# Reading an antibody interface with a YlbF family regulator

The starting design is an antibody Fv set against a mostly helical surface of a YlbF family regulator from a Bacillota bacterium.

Target: MASVDREAIQTLIKEMDHLLSLRQGFVSEYRAWRANAVERVAAATDEETAKEFERQGPRDTPINRQHRVHNYRQTLVAQIRFLNQILEENP

Starting design: VH: EVQLVESGPALVKPTQTLTLTCSFSGFSLSTFDVGVSWIRQPPGKALEWLALIEDGDDSDYITYSSSLKTRLTISKDTSKSQVVLTMTNMDPVDTATYYCARLGRLDAWYYFSFDLWGRGTLVTVSS VL: QPVLTQPPSASGTPGQRVTISCSGSSSNFGFLDISWYQQVPGTAPKLLIYGNNKRPSGVPDRFSGSKSATSASLAISGLQSEDEADYYCAALDYINEWITVFGGGTKLTVL

Folding the sequences together gives this model.
């Protein structure tokens, strides 16, 4: 098993929790954050894990702005669960 | 301290519109990690979920039961700490106890469930 | 919208272990978050299990939940007379829509 950079994963989770706490600017902050998130997961784990991370969340195409924001938040929720599972499996 | 209380008419005639108010205290509906649902239970029967409202970016995110969608409207007034459900064209089969319940974030993994329920209000639909 | 099927009744004697099943009709059951609620007659439901197998604060550890790809179970060990109640499973579908579906409920009798 390849080693997991637990500190890097914990940092990602803290950033995602912060994004979900935003009352303003969520969409711009989320898009900026996600630009290299998959790459950071790959560096902390491996390419296969990063692909699975990227696949987390809703599959539907949003029909309006409200639906898009909801889907971004749901993606973050699913990704937080995924990264927490990695931490539990790699003490 | 943290609670929800349902209010509305106890008796409604068929075809009338029902309006129910959920007054809550001890929490806010201005963050992602909490929403409010309406759930009903006909006497002696199962729980039936009706609607959810949660905070959105520029407007609230709302979902409805697919079978009742055309009859339901849910809204919130954060200045009054209230959620309101309107249900049109009431029928005797809609007789039920109506609950409001908080859909809350239970842990750091962002699992959600109905962790707080009102005591319910019985609405009887009778001619 | 998924359908959740529960047996209409279950029974046990004090001190025994009872399980209550909840099976889904949807191909996406494995992705649903399952919760369990206890309802004592004449009262509002109370959250018993969330996230398939997690207990909120204040729920005794003799209550436990589990989930497979097609079904979920609530187990009650050390059965007590106050456990006599109606039990509902519920599914939250956070993948497709943010909707909730309740099972039909199970009336548990303590003999």
């Amino acid at each position: 098993m390849a080693s997991v950079d637990r500190e890097a994963i914990q940092t990602l989770i803290k950033e995602m929790d912060h994004l979900l706490s935003l009352r303003q600017g969520f969409v711009s902050e989320y898009r900026a954050w996600r630009a290299n998130a998959v790459e950071r997961v790959a560096a902390a784990t491996d390419e296969e894990t990063a692909k699975e991370f990227e696949r987390q969340g809703p599959r539907d195409t949003p029909i309006n702005r409200q639906h898009r924001v909801h889907n971004y938040r749901q993606t973050l929720v699913a990704q937080i669960r995924f990264l927490n599972q990695i931490l539990e499996e790699n003490p | 301290e943290v609670q929800l209380v349902e209010s509305g008419p106890a008796l409604v005639k068929p075809t009338q519109t029902l309006t129910l108010t959920c007054s809550f205290s001890g929490f806010s509906l201005s963050t992602f990690d909490v929403g409010v649902s309406w759930i009903r239970q006909p006497p002696g029967k199962a729980l039936e979920w009706l609607a959810l409202i949660e905070d959105g970016d520029d407007s609230d995110y709302i979902t409805y039961s697919s079978s009742l969608k055309t009859r339901l409207t849910i809204s919130k007034d954060t200045s009054k700490s209230q959620v309101v459900l309107t249900m049109t064209n009431m029928d005797p089969v809609d007789t039920a106890t109506y609950y409001c319940a908080r859909l809350g974030r239970l842990d750091a993994w962002y699992y959600f469930s109905f962790d707080l329920w009102g005591r319910g209000t019985l609405v009887t639909v009778s001619s | 919208q998924p359908v959740l099927t529960q047996p209409p009744s279950a029974s046990g004697t004090p001190g025994q272990r009872v399980t209550i099943s909840c099976s889904g009709s949807s191909s996406n059951f494995g992705f649903l978050d399952i919760s369990w609620y206890q309802q004592v007659p004449g009262t509002a439901p109370k959250l018993l299990i969330y996230g398939n197998n997690k207990r909120p604060s204040g729920v005794p550890d003799r209550f436990s939940g589990s989930k497979s790809a097609t079904s979920a179970s609530l187990a009650i060990s050390g059965l007590q007379s106050e456990d006599e109640a109606d039990y509902y499973c519920a599914a939250l579908d956070y993948i497709n829509e943010w909707i909730t579906v309740f099972g039909g409920g199970t009336k548990l009798t303590v003999l």

Heavy-chain CDR-H1 meets target Leu20, Arg23, Arg73 and Val77, while CDR-H2 lies along target Gln66 to Arg73. CDR-H3 reaches from target Asp17 to Glu88, and the light chain touches target His70, Gln74 and Arg81. Numbering is sequential along each chain.

All structures and effects on binding here come from computation, not experiment. Each candidate is compared with the parent sequence, the best design up to that point.

## Heavy-chain S30R/F32H and light-chain D33Y

Heavy-chain Ser30 hydrogen-bonds to target Arg23, heavy-chain Phe32 packs against target Leu20, Arg73 and Val77, and light-chain Asp33 forms a salt bridge with target Arg81. How would predicted affinity compare with all three mutated?

Result: It is far lower, and no reliable pose emerges. Charge repulsion, poorer packing and a lost salt bridge are all plausible but cannot be separated.

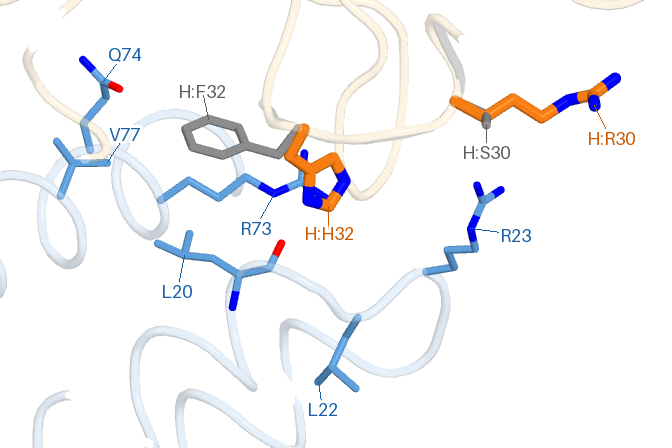
Heavy-chain S30R/F32H overlaid on the parent pose near target Leu20, Arg23 and Arg73, with old side chains gray, new ones orange and target residues blue. Only one of the repeated predictions is pictured each time, with dashes for its possible hydrogen bonds; the text counts only contacts that most of the models share.

## Light-chain Y94L

Tyr94 in CDR-L3 rests against target Arg81. Should we worry about putting leucine there?

Result: Yes, binding is predicted to worsen. Leu94 only grazes the target, though light-chain Trp98 gains a hydrogen bond to target Gln74. A flat ring probably covers the arginine better than a short, branched side chain.

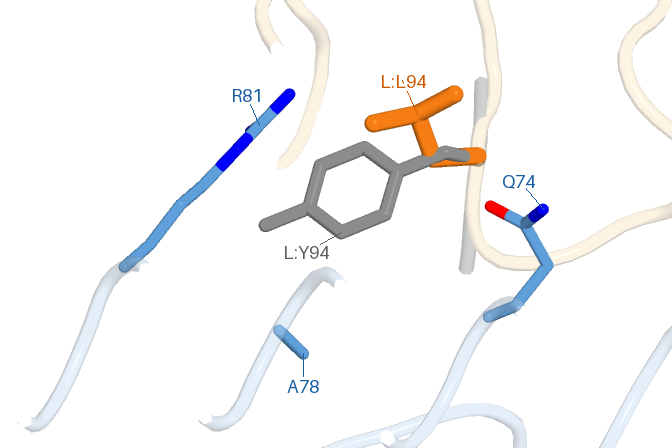
Light-chain Y94L beside target Gln74, Ala78 and Arg81.

## Heavy-chain Y61E and light-chain W98M

Heavy-chain Tyr61 and light-chain Trp98 both lean on target His70, and on target Gln66 and Gln74 respectively. What follows from replacing both?

Result: Predicted binding is greatly reduced, with no dependable placement. Stripping aromatic cover from around the histidine may be responsible, but neither mutation is isolated.

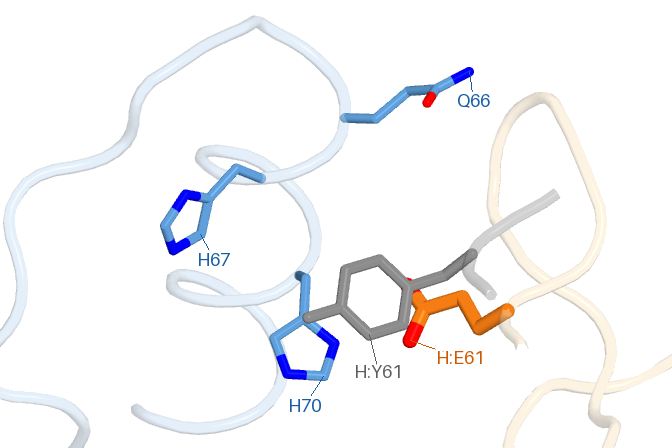
Heavy-chain Y61E with target Gln66, His67 and His70.

## Heavy-chain S30D/G104H

Ser30 hydrogen-bonds to Arg23 in a target loop, while Gly104 in CDR-H3 has no lasting target contact. Imagine aspartate and histidine in their places: how would affinity compare?

Result: Predicted affinity is higher, and this candidate becomes the parent sequence. Asp30 packs against target Arg23, adding a salt bridge and a backbone hydrogen bond. Charge pairing is the likely explanation, although His104, still without steady contact, could help indirectly.

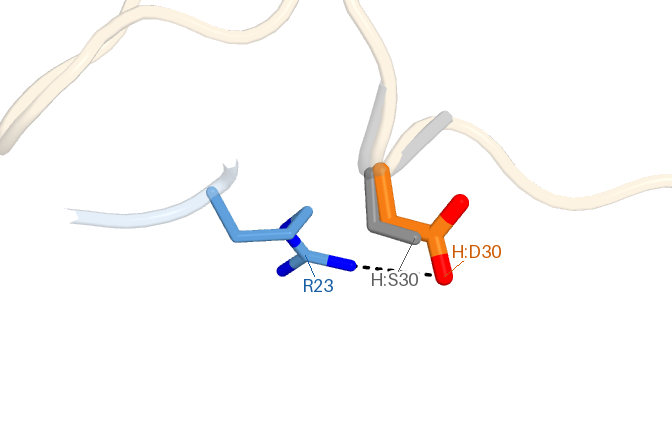
Heavy-chain S30D next to target Arg23.

## Heavy-chain D30V/F32L

Asp30 pairs with target Arg23, and Phe32 sits against target Leu20, Arg73 and Val77. Is there reason to fear making both aliphatic?

Result: Yes, predicted binding falls sharply and the pose becomes uncertain. Valine cannot form a salt bridge and leucine offers less surface than a ring, so either could contribute.

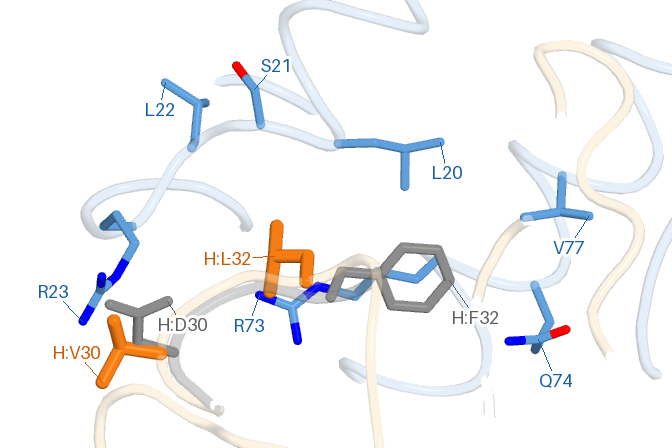
Heavy-chain D30V/F32L overlaid on the parent pose near target Leu20, Arg23, Arg73 and Val77.

## Heavy-chain Y61N

Tyr61 in CDR-H2 covers target Gln66 and His70. What is the consequence of asparagine here?

Result: Modelled binding is greatly reduced. Asn61 makes no steady contact, and heavy-chain Asp30, Glu54 and Asp57 lose their bonds to target Arg23, His70 and Arg65 respectively. New contacts, including heavy-chain Asp55 pairing with target Arg23, do not compensate. The ring seems to position its whole neighbourhood.

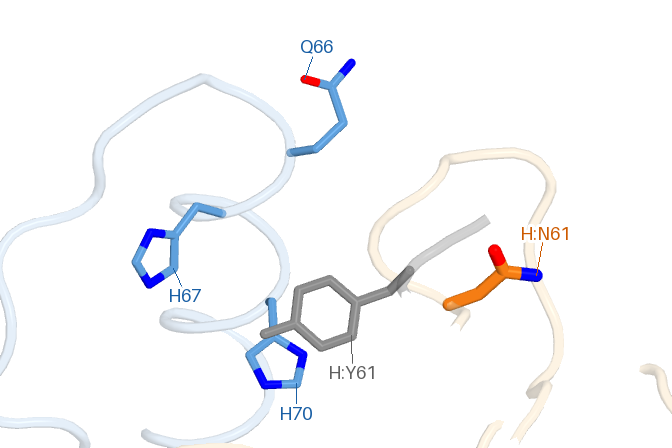
Heavy-chain Y61N with target Gln66, His67 and His70.

## Light-chain W98E

Trp98 in CDR-L3 lies against target His70 and Gln74. How would a version with glutamate compare?

Result: Its predicted affinity is lower. Glu98 still touches target His70 and hydrogen-bonds to target Gln74, but heavy-chain Glu54 and Ser59 lose their hydrogen bonds to target His70 and Gln66. Another acid near the already acidic CDR-H2 may be unwelcome.

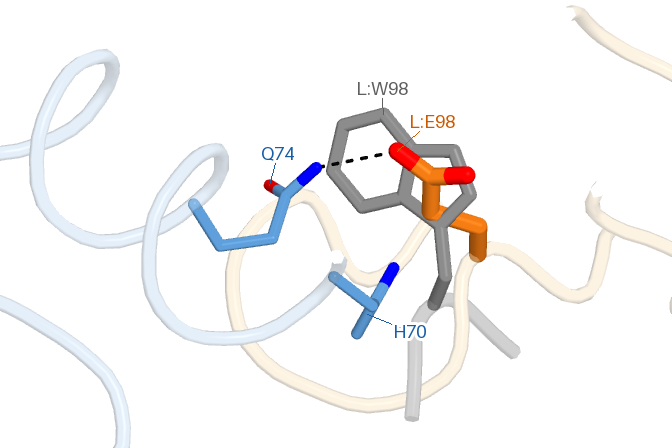
Light-chain W98E beside target His70 and Gln74.

## Heavy-chain F32M/D57S

Phe32 packs against target Leu20, Arg73 and Val77, while Asp57 pairs with target Arg65 and touches target Val69. Might these mutations damage binding?

Result: Yes, a decline is predicted. Met32 keeps target Leu20 and Arg73 but trades Val77 for Phe26, and Ser57 merely brushes target Leu22 to Phe26. The lost salt bridge and shifted packing may both matter.

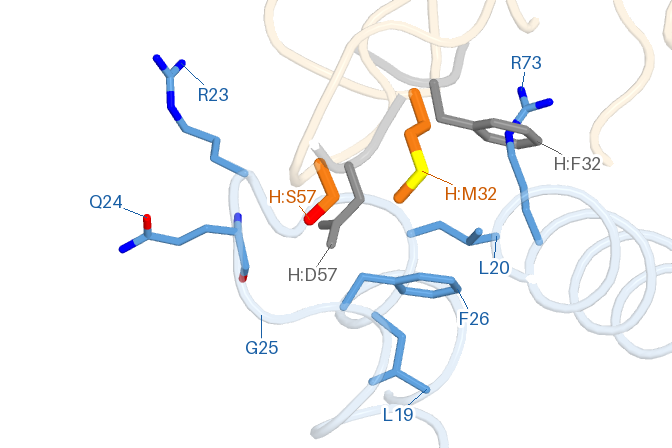
Heavy-chain F32M/D57S near target Leu20, Arg23, Phe26 and Arg73.

## Heavy-chain Y110L/Y111E

In CDR-H3, Tyr110 hydrogen-bonds to target Asp17, packs against target Leu20, Val77 and Ile80, and binds target Arg81 through a backbone hydrogen bond. Tyr111 rests on that arginine. What does exchanging both do?

Result: Predicted binding is greatly reduced, and the complex cannot be modelled with confidence. Leucine lacks tyrosine's hydroxyl and reach, and a potential glutamate–arginine pair apparently cannot offset losing both rings.

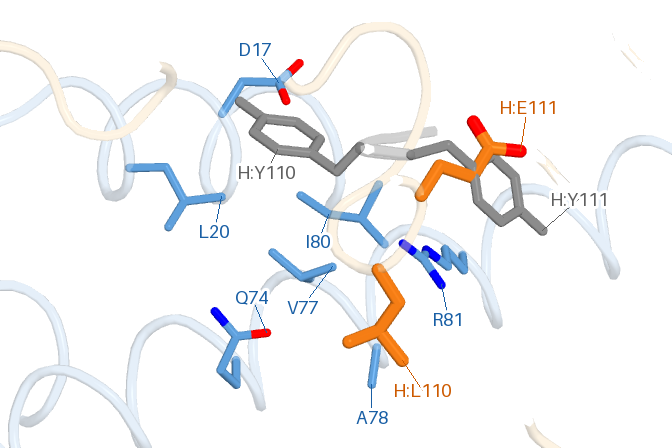
Heavy-chain Y110L/Y111E overlaid on the parent pose near target Asp17, Leu20, Ile80 and Arg81.

## Heavy-chain S59H/Y61L/Y111E

Ser59 hydrogen-bonds to target Gln66, Tyr61 covers target Gln66 and His70, and Tyr111 leans on target Arg81. How would the triple mutant compare?

Result: Predicted affinity is far lower, with no trustworthy pose. This fits the earlier cost of removing the Tyr61 ring, though the other mutations may share responsibility.

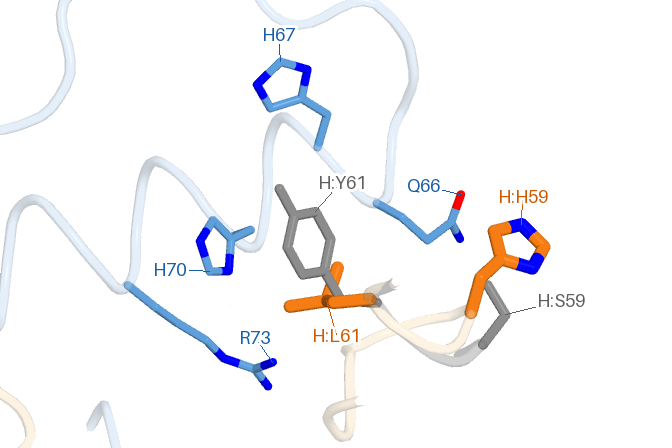
Heavy-chain S59H/Y61L overlaid on the parent pose near target Gln66, His70 and Arg73.

## Heavy-chain F32Y

Phe32 nestles among target Leu20, Arg73 and Val77, and tyrosine adds a hydroxyl to its ring. Is that cause for concern?

Result: Yes, binding is predicted to worsen severely, and no convincing pose remains. No new contacts are available to explain it, but the site may lack room or a hydrogen-bonding partner for the hydroxyl.

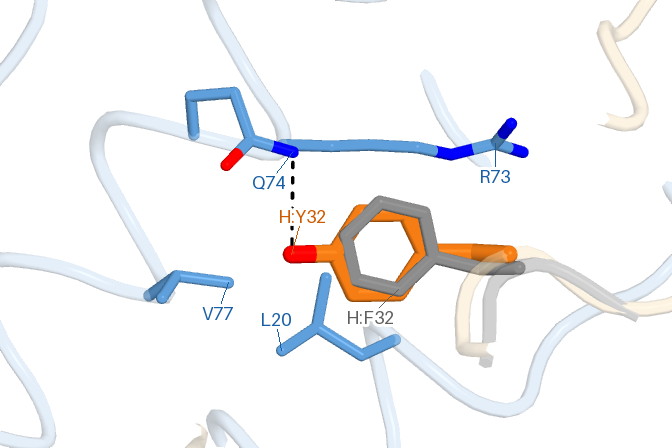
Heavy-chain F32Y among target Leu20, Arg73, Gln74 and Val77.

## Heavy-chain E54L/D60L and light-chain I95F

Heavy-chain Glu54 hydrogen-bonds to target His70, and heavy-chain Asp60 skims target Gln66. Light-chain Ile95 grazes target Pro58 and Asp60. What comes of these hydrophobic replacements?

Result: Predicted binding is reduced. Light-chain Phe95 packs against target Gly57, Pro58 and Ala78, but both leucines make only glancing contact. Heavy-chain Asp57 shifts toward target Gln24 to Phe26, and heavy-chain Ser59 loses its hydrogen bond to target Gln66. Disturbing CDR-H2 may outweigh the added packing.

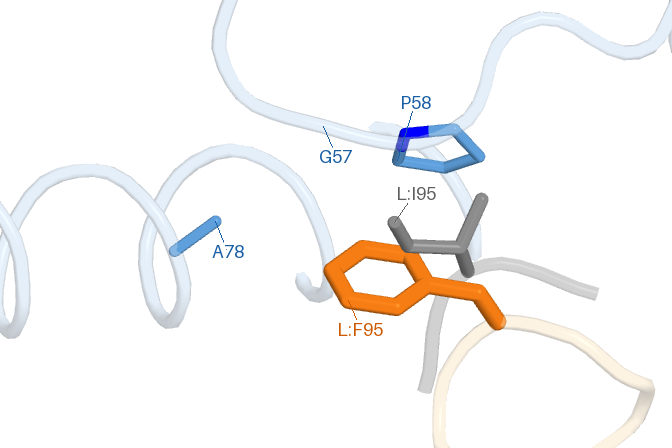
Light-chain I95F against target Gly57, Pro58 and Ala78.

## Heavy-chain D58N/Y110S and light-chain Y94R

Heavy-chain Asp58 pairs with target Arg65, and heavy-chain Tyr110 spans target Asp17, Leu20, Val77, Ile80 and Arg81. Light-chain Tyr94 now lightly touches target Arg81 and nearby residues. Where would these mutations leave affinity?

Result: It is predicted to be far lower, and the placement is unresolved. Losing a salt bridge, removing a ring and putting positive charge near target Arg81 are all possible causes.

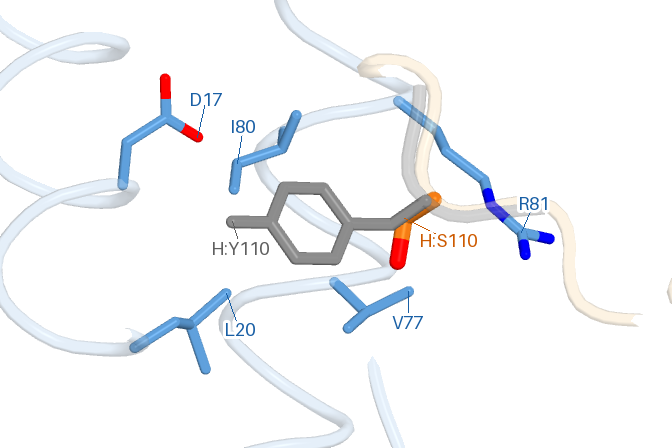
Heavy-chain Y110S overlaid on the parent pose near target Asp17, Leu20, Val77, Ile80 and Arg81.

## Light-chain F31G

Phe31 in CDR-L1 has no lasting contact with the target. Should removing its side chain worry us?

Result: No, binding is predicted to improve, and this candidate becomes the parent sequence. Gly31 makes no steady contact either. Elsewhere, heavy-chain Asp55 pairs with target Arg73, heavy-chain Asp57 hydrogen-bonds to the target Gly25 backbone, and light-chain Tyr94 packs against target Val77. The effect looks indirect, perhaps letting neighbouring loops settle differently.

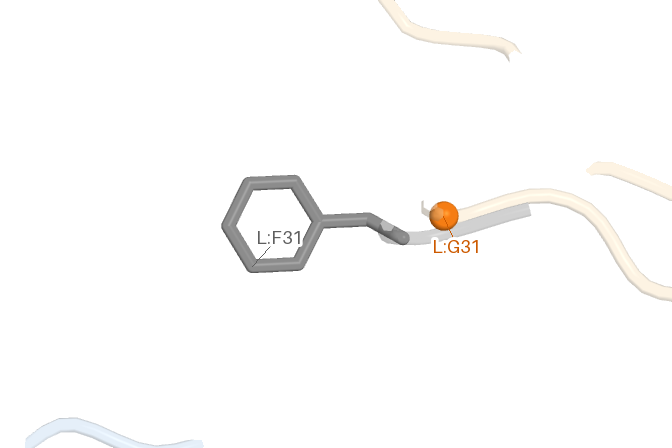
Light-chain F31G, with no target residue near enough to draw.

## Heavy-chain W109G and light-chain W98Y

Heavy-chain Trp109 lies across target Arg81, Asn84, Gln85 and Glu88. Light-chain Trp98 packs against target His70 and Gln74, hydrogen-bonding to the latter. What is the effect of changing both?

Result: Modelled binding is greatly reduced. Light-chain Tyr98 retains the packing without the hydrogen bond. Heavy-chain Gly109 hardly reaches target Arg81, and heavy-chain Ala108 loses its backbone hydrogen bond to target Asn84. Uncovering this helix is the likelier cause, though it is not isolated.

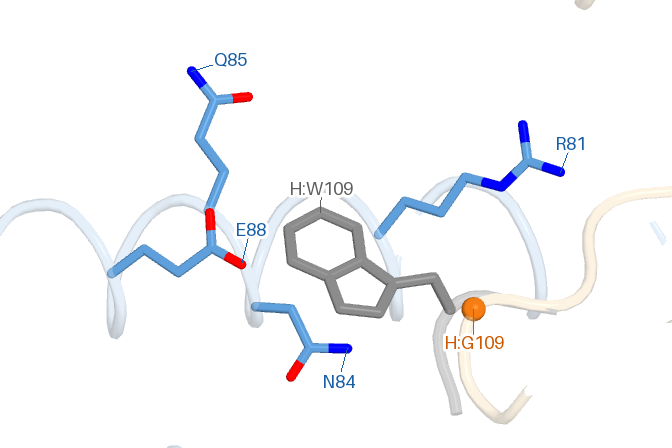
Heavy-chain W109G with target Arg81, Asn84, Gln85 and Glu88.

## Light-chain K54R/E97N/W98R

Lys54 in CDR-L2 has no steady target contact, Glu97 brushes target His70, and Trp98 engages target His70 and Gln74. How would a candidate with these mutations compare?

Result: Predicted affinity is higher, and it becomes the parent sequence. Arg98 packs against and hydrogen-bonds to target His70, while Arg54 and Asn97 make no lasting contact. Light-chain Ile95 gains packing on target Val77 and Ala78, although light-chain Tyr94 loses a hydrogen bond to target Arg81. Arginine's long, flat-tipped side chain may suit the histidine, but credit belongs to the set.

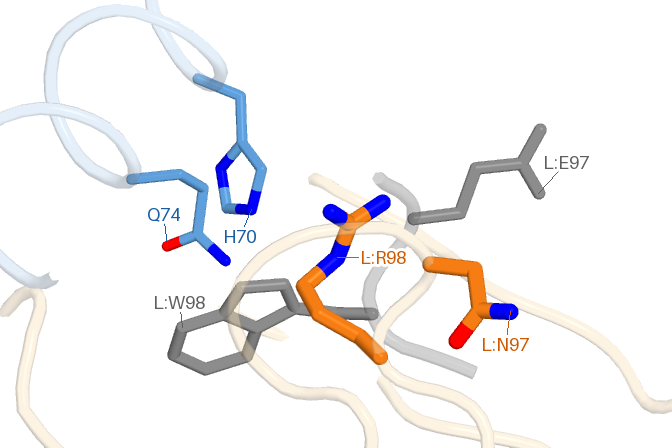
Light-chain E97N/W98R beside target His70 and Gln74.

## Light-chain R98S

Arg98 both packs against and hydrogen-bonds to target His70. Is serine a risk here?

Result: Yes, binding is predicted to weaken. Ser98 scarcely touches target His70 or Gln74, heavy-chain Ser59 loses a backbone hydrogen bond to target Gln66, and light-chain Tyr94 stops packing against target Gln74. Serine is probably too short to do arginine's job.

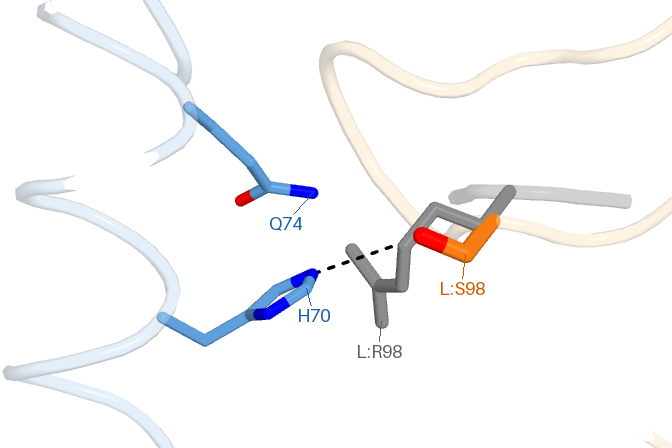
Light-chain R98S beside target His70 and Gln74.

## The overall best design

The best design carries heavy-chain S30D/G104H and light-chain F31G/K54R/E97N/W98R. It is predicted to bind far better than the start, with a confidently modelled interface.

Final design: VH: EVQLVESGPALVKPTQTLTLTCSFSGFSLDTFDVGVSWIRQPPGKALEWLALIEDGDDSDYITYSSSLKTRLTISKDTSKSQVVLTMTNMDPVDTATYYCARLHRLDAWYYFSFDLWGRGTLVTVSS VL: QPVLTQPPSASGTPGQRVTISCSGSSSNFGGLDISWYQQVPGTAPKLLIYGNNRRPSGVPDRFSGSKSATSASLAISGLQSEDEADYYCAALDYINNRITVFGGGTKLTVL

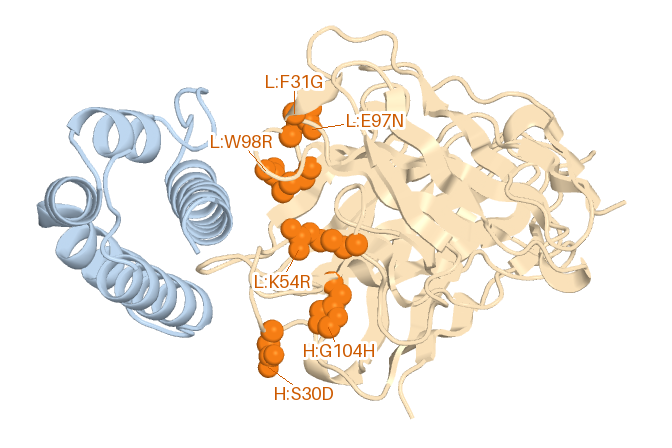
The final complex, with the target pale blue, the binder pale orange and side chains that differ from the start as orange spheres.

## What this target wants

The predictions favor acids facing the target's arginines: heavy-chain Asp30 at target Arg23, heavy-chain Asp57 and Asp58 at target Arg65, and light-chain Asp33 at target Arg81. Support for each comes from contacts and combined mutations.

They also favor well-fitted rings. Single mutations support heavy-chain Phe32 at target Leu20, Arg73 and Val77, heavy-chain Tyr61 at target Gln66 and His70, and light-chain Tyr94 near target Gln74 and Arg81. Heavy-chain Trp109, Tyr110 and Tyr111 cover the helix from target Val77 to Glu88 and appear important, though none is tested alone.

At light-chain position 98, the models favor a long side chain that packs against target His70 without negative charge: arginine beats serine, and tryptophan beats glutamate. Away from the target, glycine outperforms phenylalanine at light-chain position 31.

The predictions argue against adding a hydroxyl to heavy-chain Phe32, shrinking the contacting rings, or trading the polar contacts of CDR-H2 for hydrophobic bulk.